Mutating a minibinder against PyrR

The target was the bifunctional pyr operon transcriptional regulator/uracil phosphoribosyltransferase PyrR, from Bacteroidota.

Target sequence: MKKGREIMSPVRFGLTLRRLKEQLIEDFGENEEVCLIGIQPRGTILMKHILQLIDTEKVKFKIFEGHLDITFYRDDFRRREKMLMPDYNKMDFLIEGRDVVLIDDVLYTGRTIQAALNALQHYGRPATIKLMTLIDRRFNRHLPIQCDYKGMEVDAVDNAYVQVNWGAAKDHQVLLFDSKPEK

Starting binder sequence: MPISEEEIEEIKRLLAYLLKQDPRFSFVLKRFIEAKRNGDDDELIFELHLLRRVARRYRREQQ

Backbone model:
């Protein structure tokens, strides 16, 4: 399968990133600080693009940037041991008492977010955790998890596949395929 | 890998430094005391690496 349907054009993609950034500034602009934590690798990509849009000379709040790796995190003891190694996570701050925005590119079943929340327990008890995603596949949830900031909703059925393409700004897009492409 | 006595002393030193900077690190101190009591070397190793990274950040921000 070579082509999906484009559901977010490069222009709409750029406008959506700016809207997400403005929502962060609206919510946290009067705060002293905020923690932005991207789930690696694709949540970190989204987070960095949002950060590039924030003019740090104009905002008053300090941004703590973190990267969270949950690829080895699952339910057994060995996976939990690997997740406890902070060198997989690029976190040089505590979230204790702080406001956190957790960032991923696509919210699907919610299980990735569950794993991320478990990993974050080692960094403190945050005052709040909010969730940002570019794409919300809202009909496929396994868990009671919702995003607080979303780029767009996608109502595609179980076999559909959402592909977020990054690159130069002219190449940013979101594609929807009726089924997963072959490797 | 078991945590060494030298590494435990490093945790104590880093916590003493960081607690002077920010009382938020009492969260880590509480976890350290519990981990030592329980012999949880995995948690102690996690705390060592976390404290090293955070201390480097605090030192950079003071320059």
């Amino acid at each position: 399968m070579k082509k999906g349907r484009e559901i977010m054009s490069p222009v709409r993609f750029g406008l959506t990133l700016r809207r997400l950034k403005e929502q962060l500034i609206e919510d946290f602009g009067e705060n002293e600080e905020v923690c932005l934590i991207g789930i690696q690798p694709r949540g970190t990509i989204l987070m960095k693009h949002i950060l590039q849009l924030i003019d740090t000379e104009k905002v008053k709040f300090k941004i703590f940037e973190g990267h969270l790796d949950i690829t080895f995190y699952r339910d057994d003891f060995r996976r939990r041991e690997k997740m406890l190694m902070p060198d997989y996570n690029k976190m040089d701050f505590l979230i204790e008492g702080r406001d956190v925005v957790l960032i991923d590119d696509v919210l699907y079943t919610g299980r990735t977010i569950q794993a991320a929340l478990n990993a974050l327990q080692h960094y403190g008890r945050p005052a709040t955790i909010k969730l940002m995603t570019l794409i919300d596949r809202r009909f496929n949830r396994h868990l009671p998890i919702q995003c607080d900031y979303k780029g767009m909703e996608v109502d595609a059925v179980d076999n559909a596949y959402v592909q977020v393409n990054w690159g130069a700004a002219k190449d940013h897009q979101v594609l929807l395929f009726d089924s997963k492409p072959e490797k | 890998m078991p945590i060494s006595e030298e590494e435990i002393e490093e945790i104590k030193r880093l916590l003493a430094y960081l607690l002077k900077q920010d009382p938020r690190f009492s969260f880590v101190l509480k976890r350290f005391i519990e981990a030592k009591r329980n012999g949880d070397d995995d948690e102690l190793i996690f705390e060592l690496h976390l404290l090293r990274r955070v201390a480097r950040r605090y030192r950079r921000e003071q320059q």

Every structure here, and every gain, loss or lack of change, was computed rather than measured.

1. The first trial combined D42W, L50V and V54K. In the starting binder, D42 grazed the target's L84, L50 rested on its Y123, and V54 lay against its D92. Computed binding went down sharply, and the starting design remained the parent sequence. The variant could not be placed reliably, so its contacts were unknown. A shorter side chain at 50 or a charge at 54 may have disrupted packing.

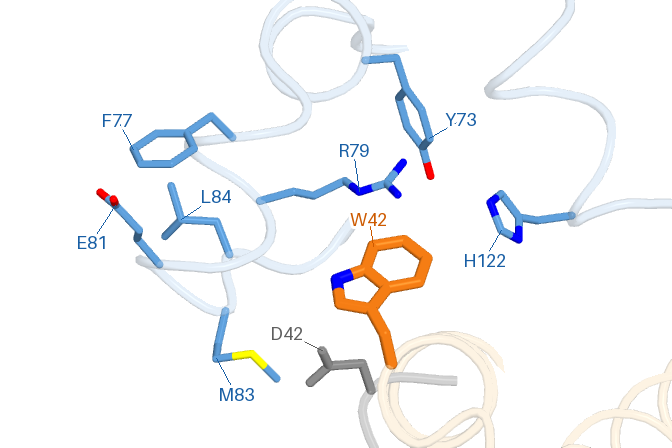
D42W near target residues E81, M83 and L84, with the old side chain in gray, the new one in orange and the target's residues in blue. Here and below, any dashes link polar atoms that lie close in one sampled model; a bond that most other predictions lack is treated as absent in the text.

2. V54I added a single carbon to the valine beside target D92. The variant ranked higher and became the parent sequence. Isoleucine kept the D92 contact and also reached the target's F93 and L94, suggesting that it filled hydrophobic space that valine had left open.

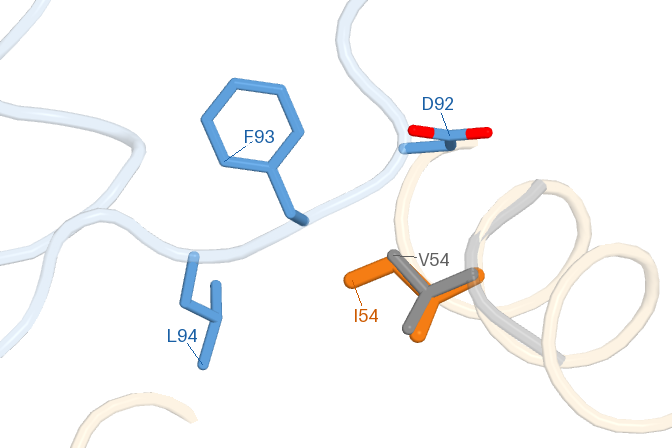
V54I beside target residues D92, F93 and L94.

3. R31L, F46R and R53V came together. Binder R31 had hydrogen-bonded to target H122, and F46 had sat against L84, H122 and Y123. Binder R53 had touched target D92 and hydrogen-bonded to the M91 backbone. The predicted effect was strongly negative, and the mutations were dropped. No dependable complex emerged. Putting a charge into the phenylalanine's largely nonpolar site was a plausible cause, though two hydrogen-bonding side chains were also lost.

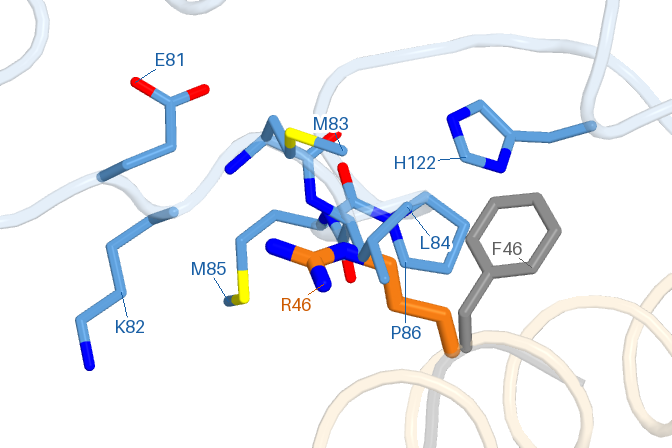
F46R, overlaid on the parent's pose, near target residues L84, P86 and H122.

4. This trial made D22L, F27S, R53Y and I54E. Binder D22 had brushed target R98, while F27 had covered the target's E96, H122, Y123 and G124. Binder R53 and I54 had together spanned target residues M91 to L94. The variant came out far behind in the prediction and was discarded. Its binding position was uncertain, but glutamate at 54 would probably have been unwelcome between an acidic residue and a hydrophobic patch.

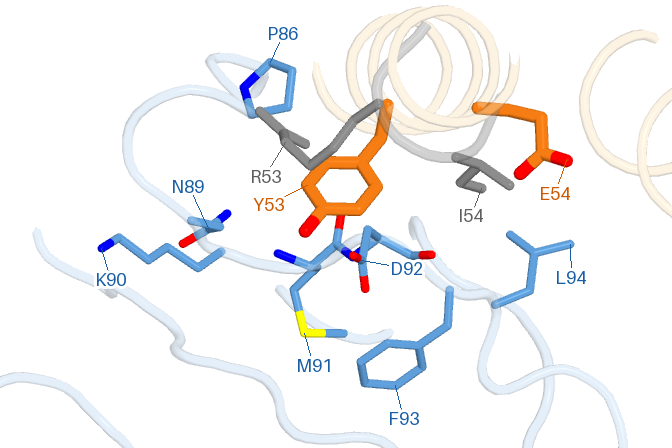
R53Y and I54E, superimposed on the parent's pose, with target residues M91, D92, F93 and L94.

5. F25N replaced a phenylalanine in the binder's second helix that had leaned on target L94. Computed binding went down, so the parent sequence stayed. Asparagine still touched L94, but neighboring binder R24 lost its L94 contact and its hydrogen bond to the target's E96 backbone. Binder D22 gained a salt bridge to target R98, and F46 traded target L84 for M83. Poorer nonpolar coverage of L94 may have outweighed the gains.

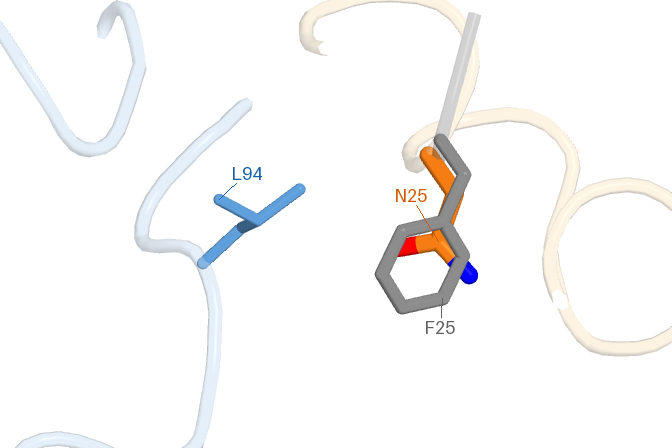
F25N next to target residue L94.

6. F25N returned alongside D42P, E47W and R53N. Binder F25 had touched target L94, D42 had skimmed L84, E47 had lacked a steady partner, and R53 had met M91 and D92. This combination came out ahead in the prediction, and all four mutations entered the parent sequence. W47 now joined N25 against target L94, N53 retained D92, and P42 lightly touched R80 and L84. Binder D22 and E43 gained salt bridges to target R98 and R80, respectively, while F27 exchanged H122 for L94 and R24 lost the same contacts as in trial 5. Tryptophan may have restored the coverage that F25N removed, but no trial isolated its contribution.

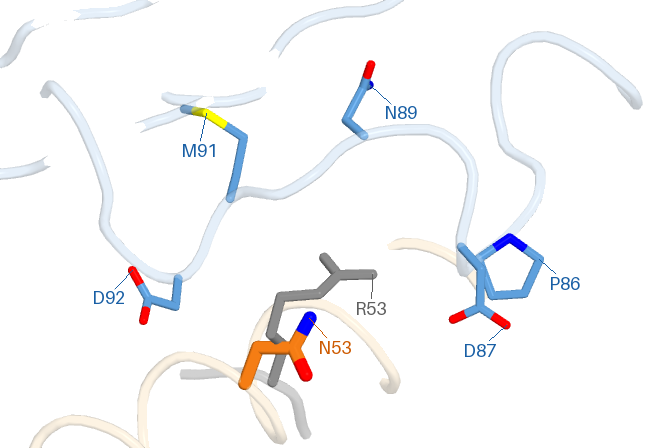
R53N among target residues D87, M91 and D92.

7. E43A removed the binder glutamate that had just paired with target R80. The predicted effect was roughly neutral, and the mutation was not kept. Alanine had no lasting target contact. Elsewhere, binder W47 shifted from target L94 to H122, F27 regained H122, and F46 picked up M85. Either the salt bridge contributed little or these adjustments made up for it.

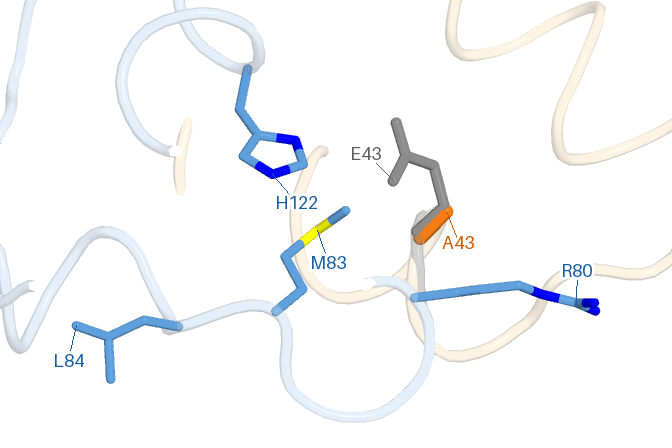
E43A with target residues R80, M83, L84 and H122.

8. D22L, R24G, R60P and E61Y replaced four charged binder residues, which had formed salt bridges with target R98, E33, D92 and K62, respectively. The variant ranked far lower, leaving the parent sequence unchanged. There was no trustworthy bound structure to inspect. Losing these charge pairs together could have been costly, and glycine and proline could also have destabilized their helices.

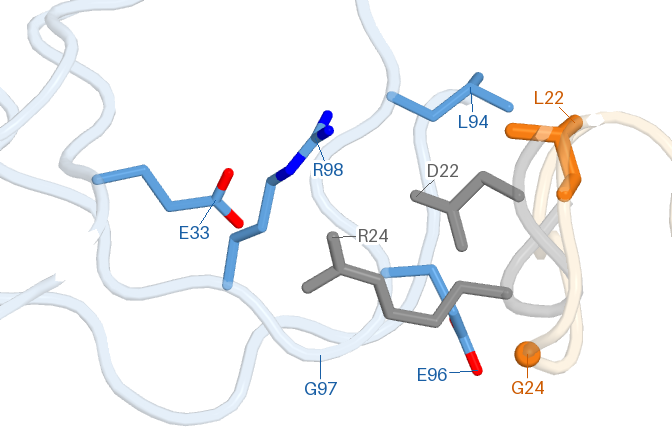
R24G and D22L, laid over the parent's pose, near target residues E33, E96 and R98.

9. F27V shrank a binder side chain that had lain across target L94, E96, Y123 and G124. Computed binding stayed about level, and the parent sequence kept F27. Valine held only the E96 contact, while binder H49 gained a hydrogen bond to target D87. Despite its broad footprint, the aromatic ring appeared dispensable in this background.

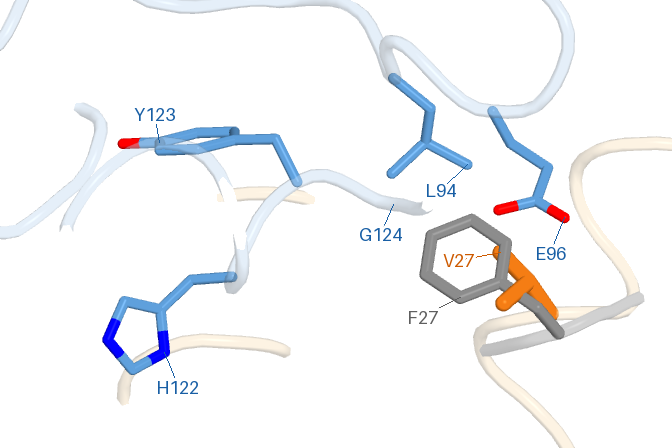
F27V facing target residues L94, E96, Y123 and G124.

10. F27I was combined with N53K, I54Y and R57V. Binder F27 had the footprint just described, N53 had touched target D92, and I54 had met D92, F93 and L94. Binder R57 had rested on target F64 and formed a salt bridge with D92. The prediction put this variant far behind, and it was set aside. It had no convincing placement on the target. Since valine had been tolerated at 27, the likelier culprits lay in the third helix, perhaps crowding at 54 or the lost charge pair at 57.

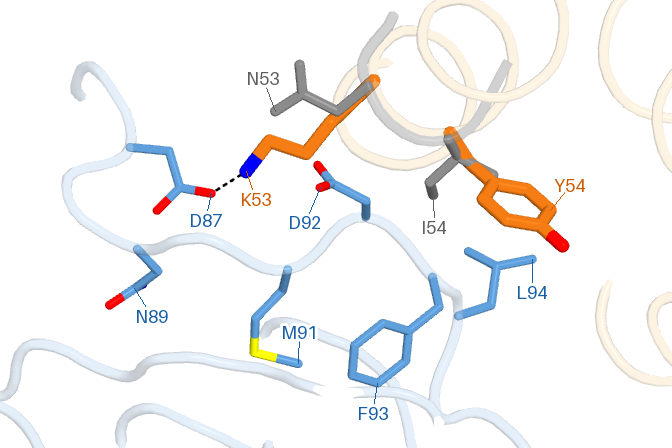
I54Y and N53K near target residues M91, D92, F93 and L94.

11. The next mutations were V28S, E43I, F46Q and R57H. Binder V28 had only grazed target L94, and E43 had paired with R80. Binder F46 had contacted target L84, H122 and Y123, and R57 had engaged F64 and D92. Computed binding fell steeply, and nothing was carried forward. The complex was too uncertain to read. Because E43 had seemed expendable, suspicion fell more on the polar glutamine at 46 and the shorter, mostly uncharged histidine at 57.

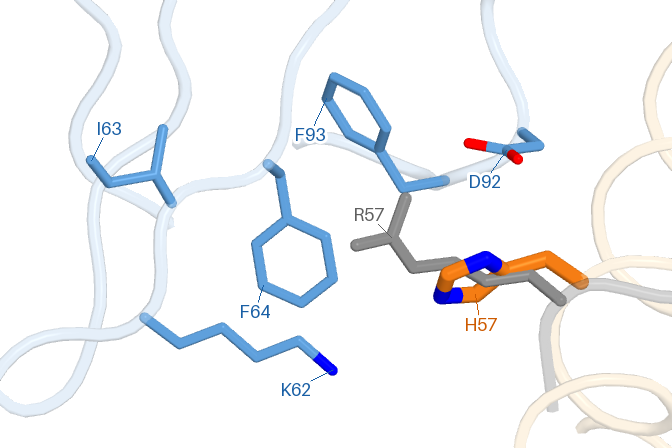
R57H beside target residues K62, F64 and D92.

12. K20A and Q21K changed two residues in the binder's first helix with no steady target contact, while V28A trimmed the valine at the edge of target L94. The predicted effect was positive, making this the new parent sequence. A20 and K21 still had no regular partners, A28 still skimmed target L94, and binder F27 lost its L94 contact. The contacts did not explain the gain, though alanine's preference for helices may have helped.

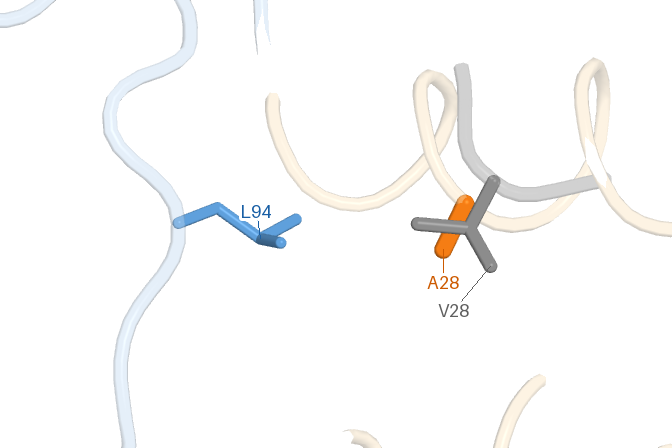
V28A alongside target residue L94.

13. N25T, F27M and L50F were tried together. Binder N25 had lightly touched target L94, F27 had lain on E96, Y123 and G124, and L50 had nestled among P86, L94 and Y123. The variant ranked much lower and was not retained. No reliable arrangement was found, but phenylalanine may have been too bulky for the space that leucine occupied.

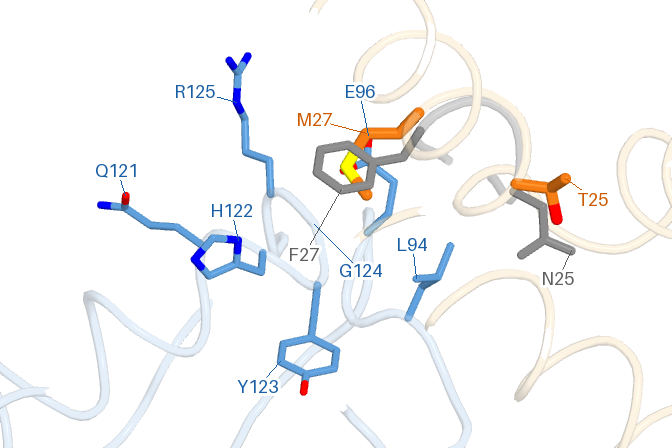
F27M and N25T, mapped onto the parent's pose, with target residues L94, E96 and Y123.

14. P42E replaced the proline early in the binder's third helix, which had rested against target E81. It came out behind in the prediction, so proline stayed. Glutamate lost that contact and made only a glancing one with target R79. An acid may have been poorly suited to the neighborhood of E81, consistent with aspartate having been replaced here in trial 6.

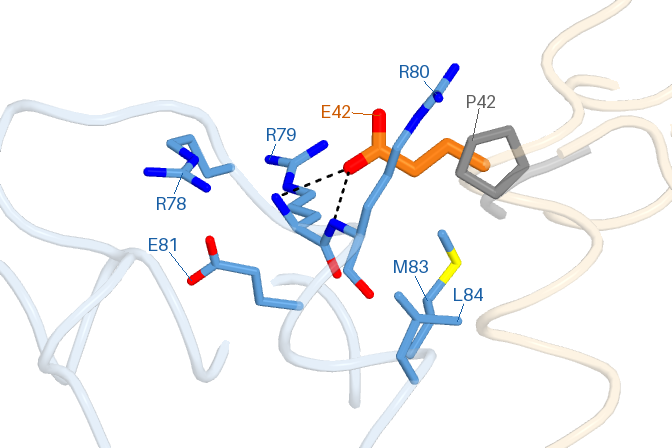
P42E near target residues R79, R80 and E81.

15. This trial made F27S, L50V, N53T and R57L. Binder F27 and L50 had both touched target Y123, among other partners. Binder N53 had hydrogen-bonded to target D87 and the M91 backbone, and R57 had paired with D92. The predicted effect was large and negative, and the parent sequence stood. With no credible bound model, the cause remained open, but thinner packing and lost polar contacts could both have contributed.

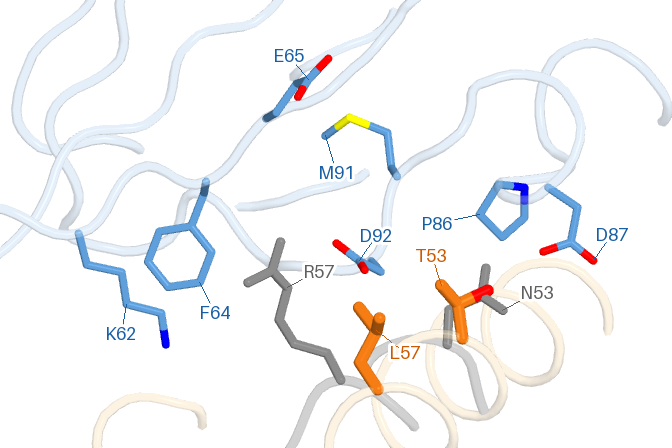
R57L and N53T, overlaid on the parent's pose, with target residues F64, D87, M91 and D92.

16. R24E, F46I, R57Y and E61D were introduced together. Binder R24, R57 and E61 had formed salt bridges with target E33, D92 and K62, respectively, while F46 had fitted against L84, P86, H122 and Y123. Computed binding went far down, and the variant was dropped. Its contacts could not be assigned with confidence. The reversed charge at 24 may have repelled target E33, compounding the loss of the ring at 46 and the charge at 57.

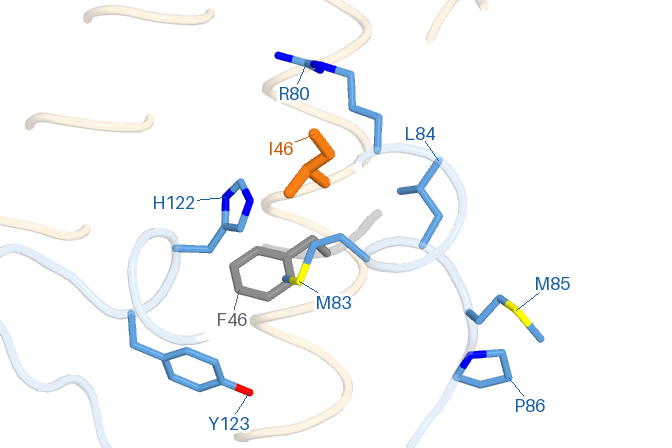
F46I among target residues L84, P86, H122 and Y123.

The best design came from trial 12 and carried K20A, Q21K, F25N, V28A, D42P, E47W, R53N and V54I. It ranked far higher than the start, with a confidently predicted interface.

Final binder sequence: MPISEEEIEEIKRLLAYLLAKDPRNSFALKRFIEAKRNGDDPELIFWLHLLRNIARRYRREQQ

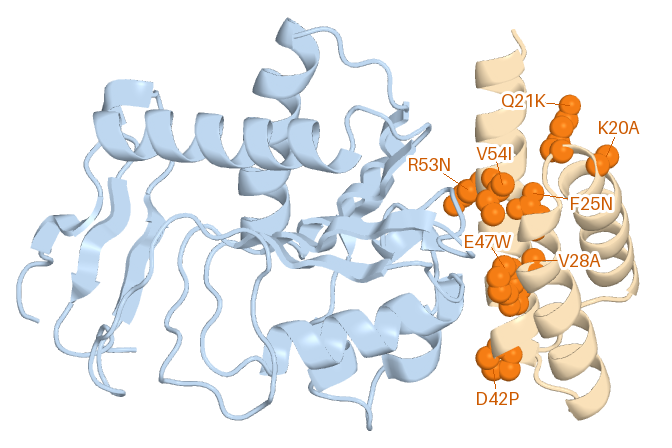
The final complex, with the target in pale blue, the binder in pale orange and side chains that differ from the start as orange spheres.

The predictions favored a hydrophobic face on the binder's third helix: phenylalanine at 46 and leucine at 50 against target P86 and Y123, with tryptophan at 47 and isoleucine at 54 against target L94. Of these, only isoleucine's benefit was shown by a single mutation. Around that face, the favored design used hydrogen bonds from H49 and N53 to target D87, and positive charges at 57 and 60 against target D92. Binder D22, R24 and E61 supplied opposite charges to target R98, E33 and K62.

The predictions tolerated valine at 27 and alanine at 43, but disfavored glutamate at 42 and F25N on its own. Every variant that replaced F46, L50 or R57, or put a charged or aromatic residue at 54, fell far behind. Those mutations always came with others, so their individual costs remained unknown, but they were the clearest changes to avoid.